Shaping a nanobody against a copper(I)-binding protein

The target is a copper(I)-binding protein from Gammaproteobacteria, or possibly one domain of it: MGKNIAKSFVLAAALGCSLSLTHGMAAEVHLAEAAKGAYAATQGNLGITTPWSRAVPPTAHTGALFVSIRNQGAQDFLVAAHAEIADTVELHTHVHADGLMKMQQVEQVEVPAGGTLELAPGSYHIMLIGLREPLREGMRFPVRLDFAASGSVELEAEVRSMDAGTGAEHSQHAHH

The binder starts as this 112-residue nanobody: EVQLVESGGGLVQAGGSLRLSCVASGIALSPELLAWYRQPPGNERDWVATIFGTRISYADSVKGRFTVSRDNAKNTLYLQMNSLEPEDTATYYCWDLFIDIWGQGTLVTVSS

Structure prediction before any mutation:
Amino acid sequence: MGKNIAKSFVLAAALGCSLSLTHGMAAEVHLAEAAKGAYAATQGNLGITTPWSRAVPPTAHTGALFVSIRNQGAQDFLVAAHAEIADTVELHTHVHADGLMKMQQVEQVEVPAGGTLELAPGSYHIMLIGLREPLREGMRFPVRLDFAASGSVELEAEVRSMDAGTGAEHSQHAHH
Amino acid sequence: EVQLVESGGGLVQAGGSLRLSCVASGIALSPELLAWYRQPPGNERDWVATIFGTRISYADSVKGRFTVSRDNAKNTLYLQMNSLEPEDTATYYCWDLFIDIWGQGTLVTVSS
């Protein structure tokens, strides 16, 4: 299934006439065609972009994995991530307390109903601890993401240049 | 506002030593993945060292001469550079890999 042009995600119509006109079918088909190629996988109501890491120095033992997750359904949670390339995989965030950002491990990350979860530099991210080989630009490696409601999805992550950041390209020198 | 500010660079004779500092504001350094990089004049940035928790890694060219440490109470990352060579001449940067923030750099010039 899913090779048809008919779906990818839903755009709910607004109040007023929207209840009598809201059938996700047409909006879902239109958005699916517009968003075709944007997701590496879909799982239930989740659209998941290609996960990516930045290349790390040759002897580094730790990396980070980033991904964007669009949720067109009810609230869900990312509860675990797995990658054979690392001994330990943890979910982390930066919290703001008393004017100071602090990184801390979390057990799960909310994927908001009708919203997007961004795992990006300076936000939530997945830690790859005890790398079994260096993350070199151009590498690909398998990952699995476990969601509380939507279940597990397997994807391939890609390793991008050391200058990669949030968004697409030009993320190096973001503060200039 | 998160900032990283390097200092301690300068002119030093070959065989000498320098200690660089990278002071962070707006973020606690303790749990971050931090690195030292250097950019020799007219060249690309080269990796020097990485620290995460108690794990420290060094580039082969600096092993045994350079030492990384972190003082959490001062929110500061250090690079102790010993037995300096003219090839160590570069602008040195600290980098927080998780939030993708670089400092502005500090220049080290090693004269023969």
């Amino acid at each position: 299934m899913g090779k048809n042009i008919a779906k990818s995600f839903v755009l709910a119509a607004a109040l007023g006439c929207s209840l009598s006109l809201t059938h996700g079918m047409a909006a879902e088909v239109h958005l699916a065609e517009a968003a075709k190629g944007a997701y590496a996988a879909t799982q239930g109501n989740l659209g998941i972009t290609t996960p990516w890491s930045r290349a790390v120095p040759p002897t580094a033992h730790t990396g980070a994995l980033f991904v964007s997750i669009r949720n067109q359904g009810a609230q869900d949670f990312l509860v675990a991530a797995h990658a054979e390339i690392a001994d330990t995989v943890e979910l982390h965030t930066h919290v703001h307390a008393d004017g100071l950002m602090k990184m801390q491990q979390v057990e799960q990350v909310e994927v908001p109903a009708g919203g997007t979860l961004e795992l990006a530099p300076g936000s939530y991210h997945i830690m790859l601890i005890g790398l079994r080989e260096p993350l070199r630009e151009g590498m690909r490696f398998p990952v699995r993401l476990d969601f509380a409601a939507s279940g597990s999805v397997e994807l391939e992550a890609e390793v991008r240049s050391m200058d990669a950041g949030t968004g697409a390209e030009h993320s190096q020198h973001a503060h200039h | 506002e998160v900032q990283l500010v390097e200092s301690g660079g300068g002119l030093v004779q070959a065989g000498g030593s320098l200690r660089l500092s990278c002071v962070a504001s707006g973020i606690a350094l303790s749990p971050e993945l931090l690195a030292w990089y250097r950019q020799p004049p007219g060249n690309e940035r080269d990796w020097v060292a990485t620290i995460f928790g108690t794990r420290i890694s060094y580039a082969d060219s600096v092993k045994g001469r350079f030492t990384v440490s972190r003082d959490n109470a001062k929110n500061t990352l250090y690079l102790q550079m010993n037995s300096l060579e003219p090839e160590d001449t570069a602008t040195y940067y600290c980098w927080d890999l998780f939030i993708d923030i670089w400092g502005q750099g500090t220049l080290v010039t090693v004269s023969s």

The site spans target strands carrying His94, Met101, Met103, His125 and Met127, with Arg54 and the loop from Ala55 to His61 alongside. All three binding loops of the nanobody, CDR1 to CDR3, take part. Numbering is sequential along each chain, and mutations are always in the binder. Every structure and outcome here is computed, and none comes from an experiment.

What does P31E do in CDR1, where proline rests on target Met103? Computed binding holds about level, so the starting sequence remains the working design. Glutamate keeps the contact, which suggests that the proline ring is dispensable.

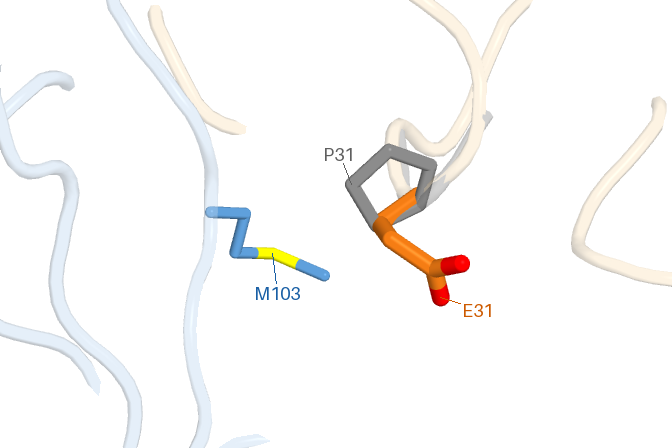
P31E beside target Met103, with the old side chain gray, the new one orange and target residues blue. Here and below, any dashes link polar atoms that lie close in one sampled model; only those that persist from model to model count as bonds in the text.

How does F98M fare in CDR3, where phenylalanine lies against target Ala64, Met103, His125 and Met127? Computed binding goes up, and this becomes the working design. Methionine keeps those contacts and a backbone hydrogen bond to target Gly122, perhaps settling more easily because it is flexible.

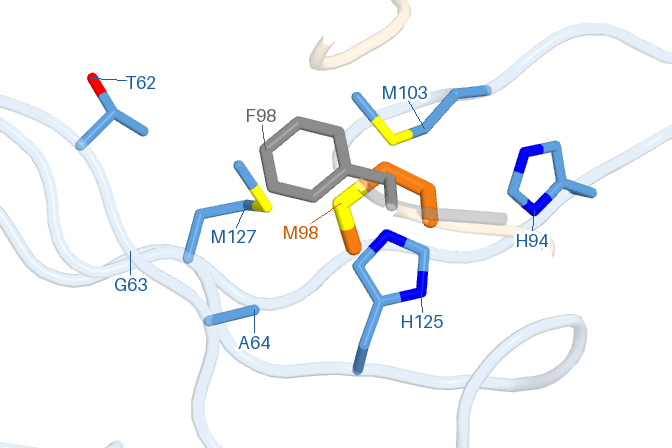
F98M among target Ala64, Met103, His125 and Met127.

Binder Ala28 and Ser57 hydrogen-bond to the target backbone at Met101 and Thr59, respectively, so what follows from A28T with S57R? The pair is expected to hurt badly, and no reliable complex emerges. Either larger side chain might crowd a close approach to the backbone.

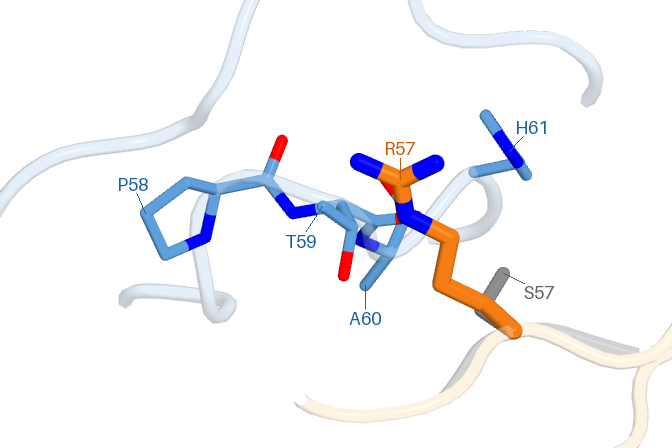
S57R, overlaid on the earlier pose, near target Thr59, Ala60 and His61.

What about E32D, F52W, S57T and Y58W? Binder Glu32 hydrogen-bonds to target His94, Phe52 touches target Thr62, Met103, Met127 and Ile129, and the other two bond to target Thr59. Computed binding goes down. Aspartate keeps its bond, but the binder's Trp52 misses target Met103 and both bonds to Thr59 disappear, which may loosen CDR2.

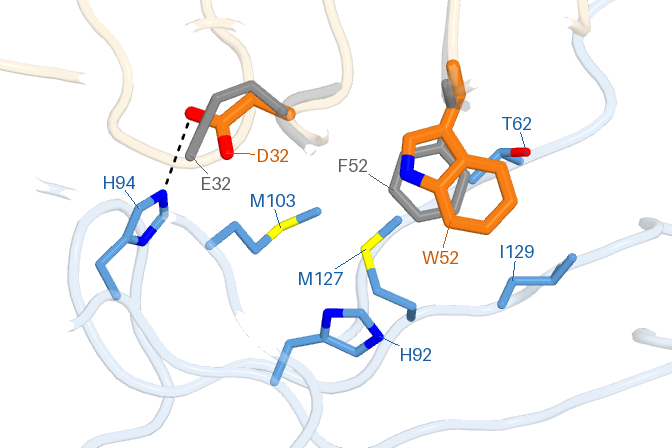
F52W and E32D with target Thr62, His94, Met127 and Ile129.

What if those same CDR2 aromatics, Phe52 and Tyr58, change through F52A and Y58K? Computed binding drops steeply, leaving the placement uncertain. Alanine probably leaves a gap over target Thr62 and Met127, though the lysine could also contribute.

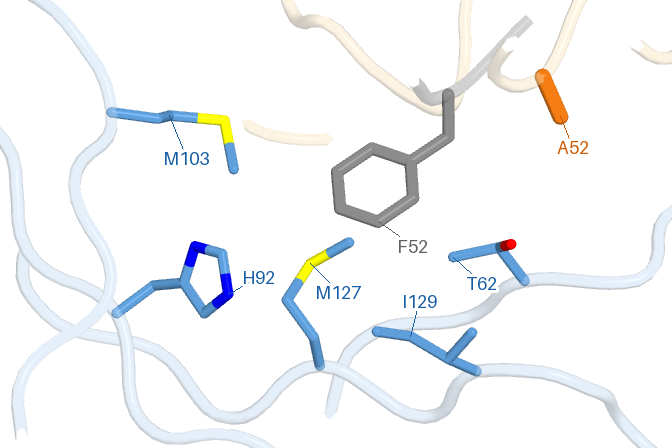
F52A facing target Thr62, Met103, Met127 and Ile129.

And F52H alone, against that same patch? It is expected to help, and joins the working design. Histidine gives up target Met103 but keeps the other contacts and adds a hydrogen bond to target Thr62. A compact polar ring seems to suit the threonine's hydroxyl.

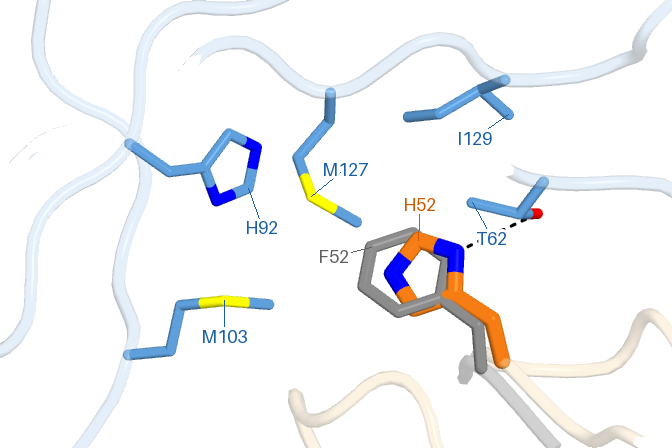
F52H facing target Thr62, Met103, Met127 and Ile129.

How do I27V, S57L, M98Q and D100I act together? In that order, the old residues meet the target at Met101, Thr59, the Met103/Met127 patch and, through a salt bridge, Arg54. Computed binding falls sharply. The nanobody shifts, glutamine loses target Ala64, Met127 and Gly122, and the salt bridge and Thr59 bond vanish. Poorer nonpolar packing and lost charge pairing are both plausible causes.

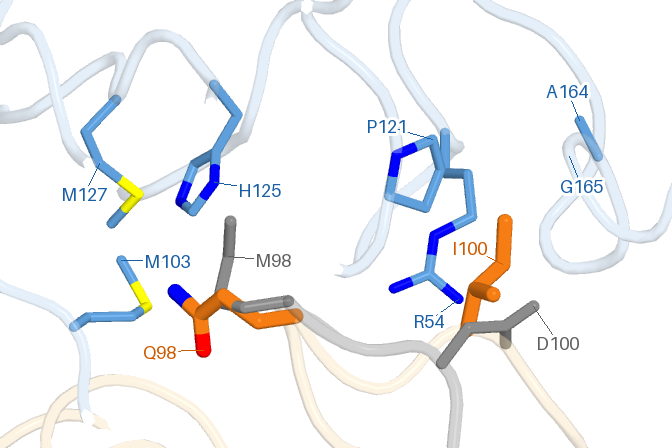
M98Q and D100I with target Arg54, Met103, Pro121 and His125.

What comes of L33F, S57G, M98F and I99T? Binder Leu33 touches target Thr62 and Gly63, Ser57 and Met98 sit as before, and Ile99 meets target His94 and Gly122. Computed binding rises, and all four are carried forward. In a shifted pose, binder Phe33 lies across target Pro57, Ala60 and Thr62, and the restored Phe98 also reaches Thr62, while binder His52 leaves target Met127 and Ile129. Broader cover of the target loop may explain the gain, but no single mutation can be credited.

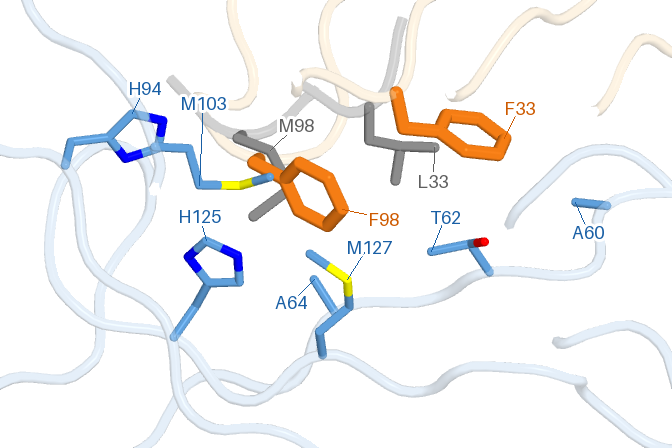
M98F and L33F with target Ala60, Thr62, Met103 and Met127.

Where do I27V, A28F, F98S and D100A lead? The first two positions lie along target Met101, Phe98 fills the target's methionine patch, and Asp100 pairs with target Arg54. This mutant is expected to hurt binding greatly, and cannot be placed with confidence. The small replacements in CDR3 presumably sacrifice both packing and charge attraction.

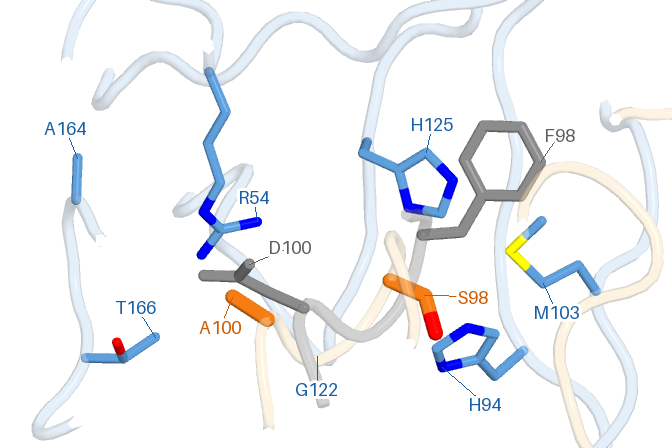
F98S and D100A near target Arg54, Met103 and His125.

What is the effect of G26A, R55H, L97I and D100K? Binder Gly26 bonds to the backbone of target Met101, Arg55 leans on target His61, Leu97 touches target Val56, Gly63 and Ala64, and Asp100 holds the salt bridge. Computed binding goes far down, with no dependable structure. Repulsion between the lysine and target Arg54 is one possible reason.

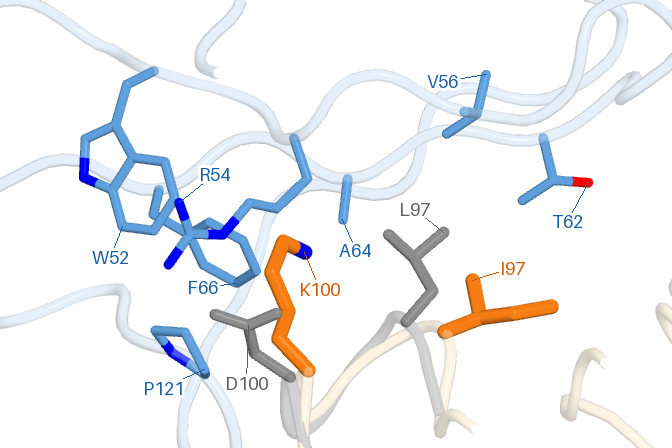
L97I and D100K, overlaid on the earlier pose, near target Arg54, Val56 and Ala64.

How does F98H fare alone, replacing the ring in the target's methionine patch? It is expected to hurt severely. Histidine gains a hydrogen bond to target His125 but loses target Thr62 and Ala64. The new bond apparently cannot repay the loss of a larger, nonpolar surface.

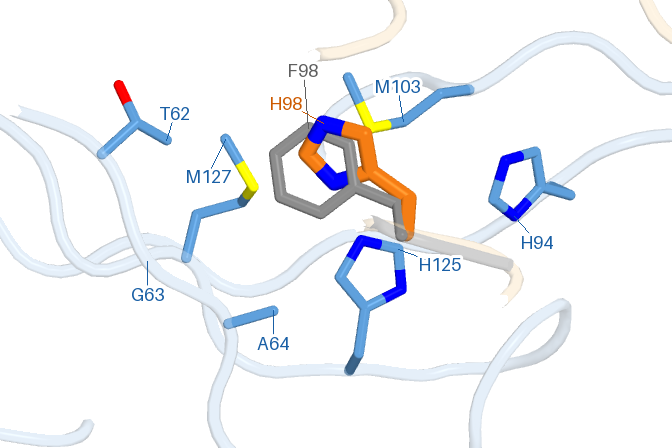
F98H among target Thr62, Ala64, Met103, His125 and Met127.

What happens with I27L, P31L, F98M and D100E? Binder Ile27 touches target His94 and Met101, Pro31 and Phe98 share target Met103, and Asp100 pairs with target Arg54. Computed binding goes down a long way. The salt bridge survives, but the pose moves, leucine misses target His94, and binder Phe33 leaves target Pro57 and Ala60. Since methionine at 98 was favored earlier, its changed surroundings or the accompanying mutations may be responsible.

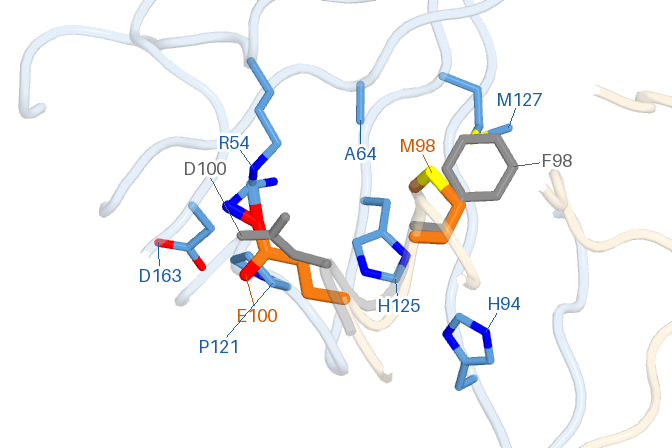
F98M and D100E with target Arg54, Ala64, Pro121 and Met127.

What of G26N, S30L, P31V and F98Y? Binder Ser30 only grazes target Lys102, while the others meet target Met101 or the patch around Met103. The set is expected to hurt a great deal. Most contacts persist, although leucine finds no stable partner and tyrosine misses target Thr62. Burying tyrosine's hydroxyl might be costly, but the contacts do not explain so large a fall.

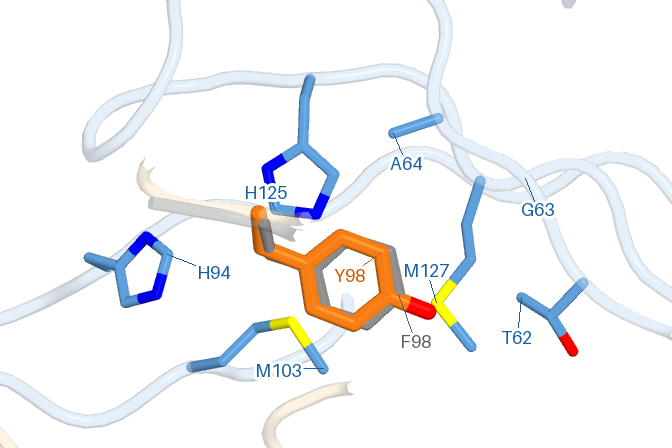
F98Y among target Thr62, Ala64, Met103, His125 and Met127.

How does the complex respond to S30N, R55K, F98W and D100W, at positions facing the target's Lys102, His61, methionine patch and Arg54, respectively? Computed binding plunges, and the arrangement of the chains is uncertain. The tryptophans may overcrowd CDR3, and neither can supply the lost negative charge.

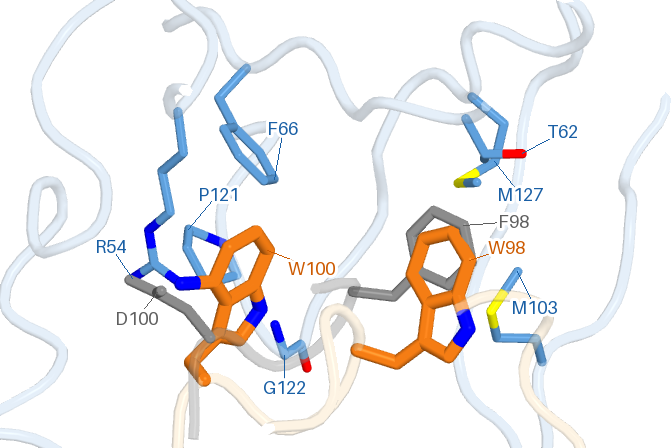
F98W and D100W near target Arg54, Met103, Pro121 and Met127.

What do I27L and T99S do, given that isoleucine touches target His94 and Met101 and threonine touches target Gly122? They are expected to hurt. Leucine retains only Met101, and serine merely brushes the target. Both mutations remove a branch next to the backbone, which may matter for a snug fit.

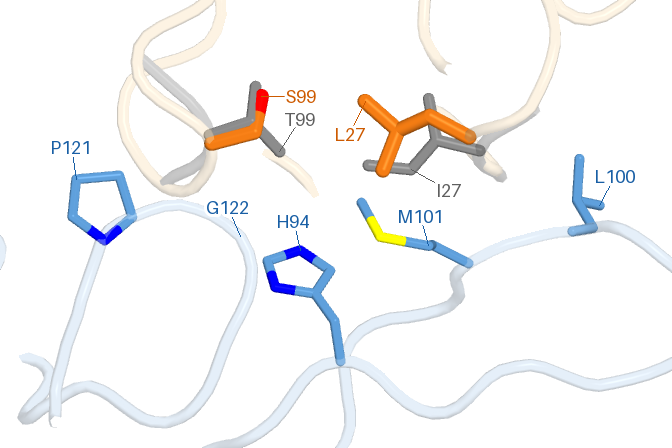
I27L and T99S with target His94, Met101 and Gly122.

What about P31D and T50D, where the old residues rest on target Met103 and Pro57, respectively? Computed binding goes up, and both enter the working design. Each aspartate keeps the same partner, so the contacts offer no explanation, though longer-range electrostatics might play a part.

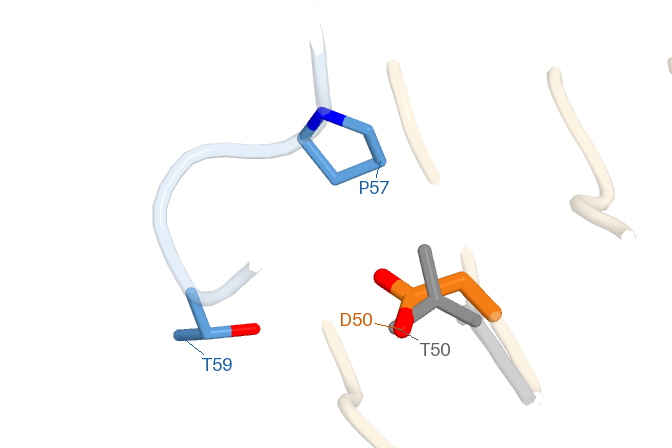
T50D beside target Pro57 and Thr59.

How do G26H, I27L, A28P and F98H fare, changing the CDR1 stretch along target Met101 and the ring in the methionine patch? Computed binding drops heavily. Proline has no amide hydrogen and loses the backbone bond to Met101, while binder His98 again misses target Thr62 and Ala64. These losses probably outweigh new hydrogen bonds to target Gly99 and Thr59.

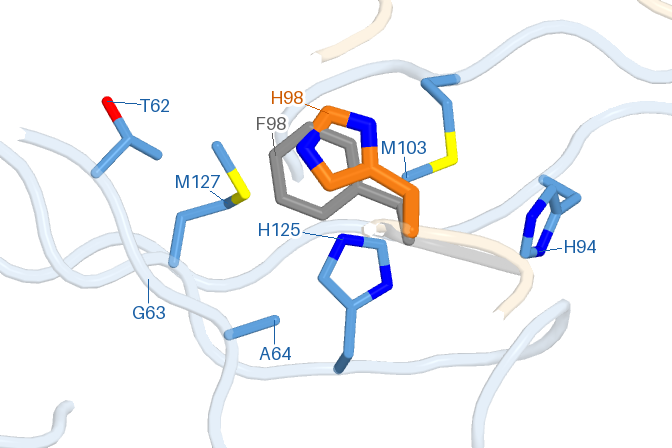
F98H with target Thr62, Ala64, Met103 and Met127.

The best design overall carries P31D, L33F, T50D, F52H, S57G and I99T, with Phe98 restored. It has a confidently modelled interface and is predicted to bind far better than the start: EVQLVESGGGLVQAGGSLRLSCVASGIALSDEFLAWYRQPPGNERDWVADIHGTRIGYADSVKGRFTVSRDNAKNTLYLQMNSLEPEDTATYYCWDLFTDIWGQGTLVTVSS

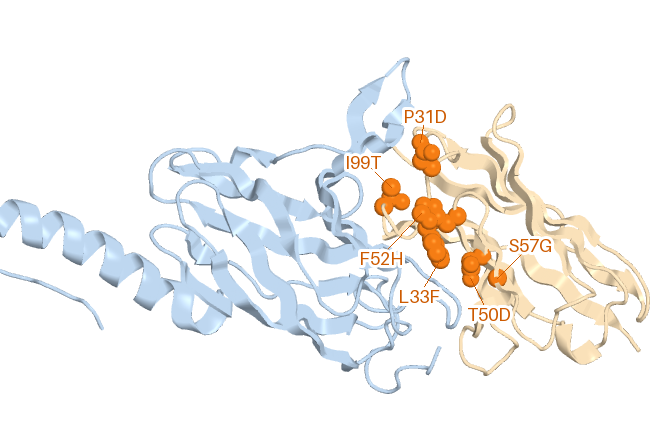
The whole final complex, with the target pale blue, the binder pale orange and side chains that differ from the start as orange spheres.

Against this target, the predictions favor a nonpolar side chain at binder position 98, seated among target Ala64, Met103, His125 and Met127. Phenylalanine serves in the final pose, although methionine is preferred in the starting background. They also favor a small polar ring at binder 52 to hydrogen-bond with target Thr62. Every improved design keeps binder Asp100 against target Arg54, binder Glu32 at the position facing target His94, and the binder's Gly26, Ile27 and Ala28 along target Met101. An aromatic at binder 33 over the target loop, glycine at 57 and threonine at 99 are supported only as a group, as are the aspartates at 31 and 50.

The clearest thing to avoid is histidine at binder 98. With less certainty, because the mutations come in combinations, the predictions also disfavor other polar or oversized residues there, loss of the negative charge at 100, alanine or tryptophan at 52, anything larger than serine at 57, and changes to positions 26 to 28, where binder and target pair backbone to backbone.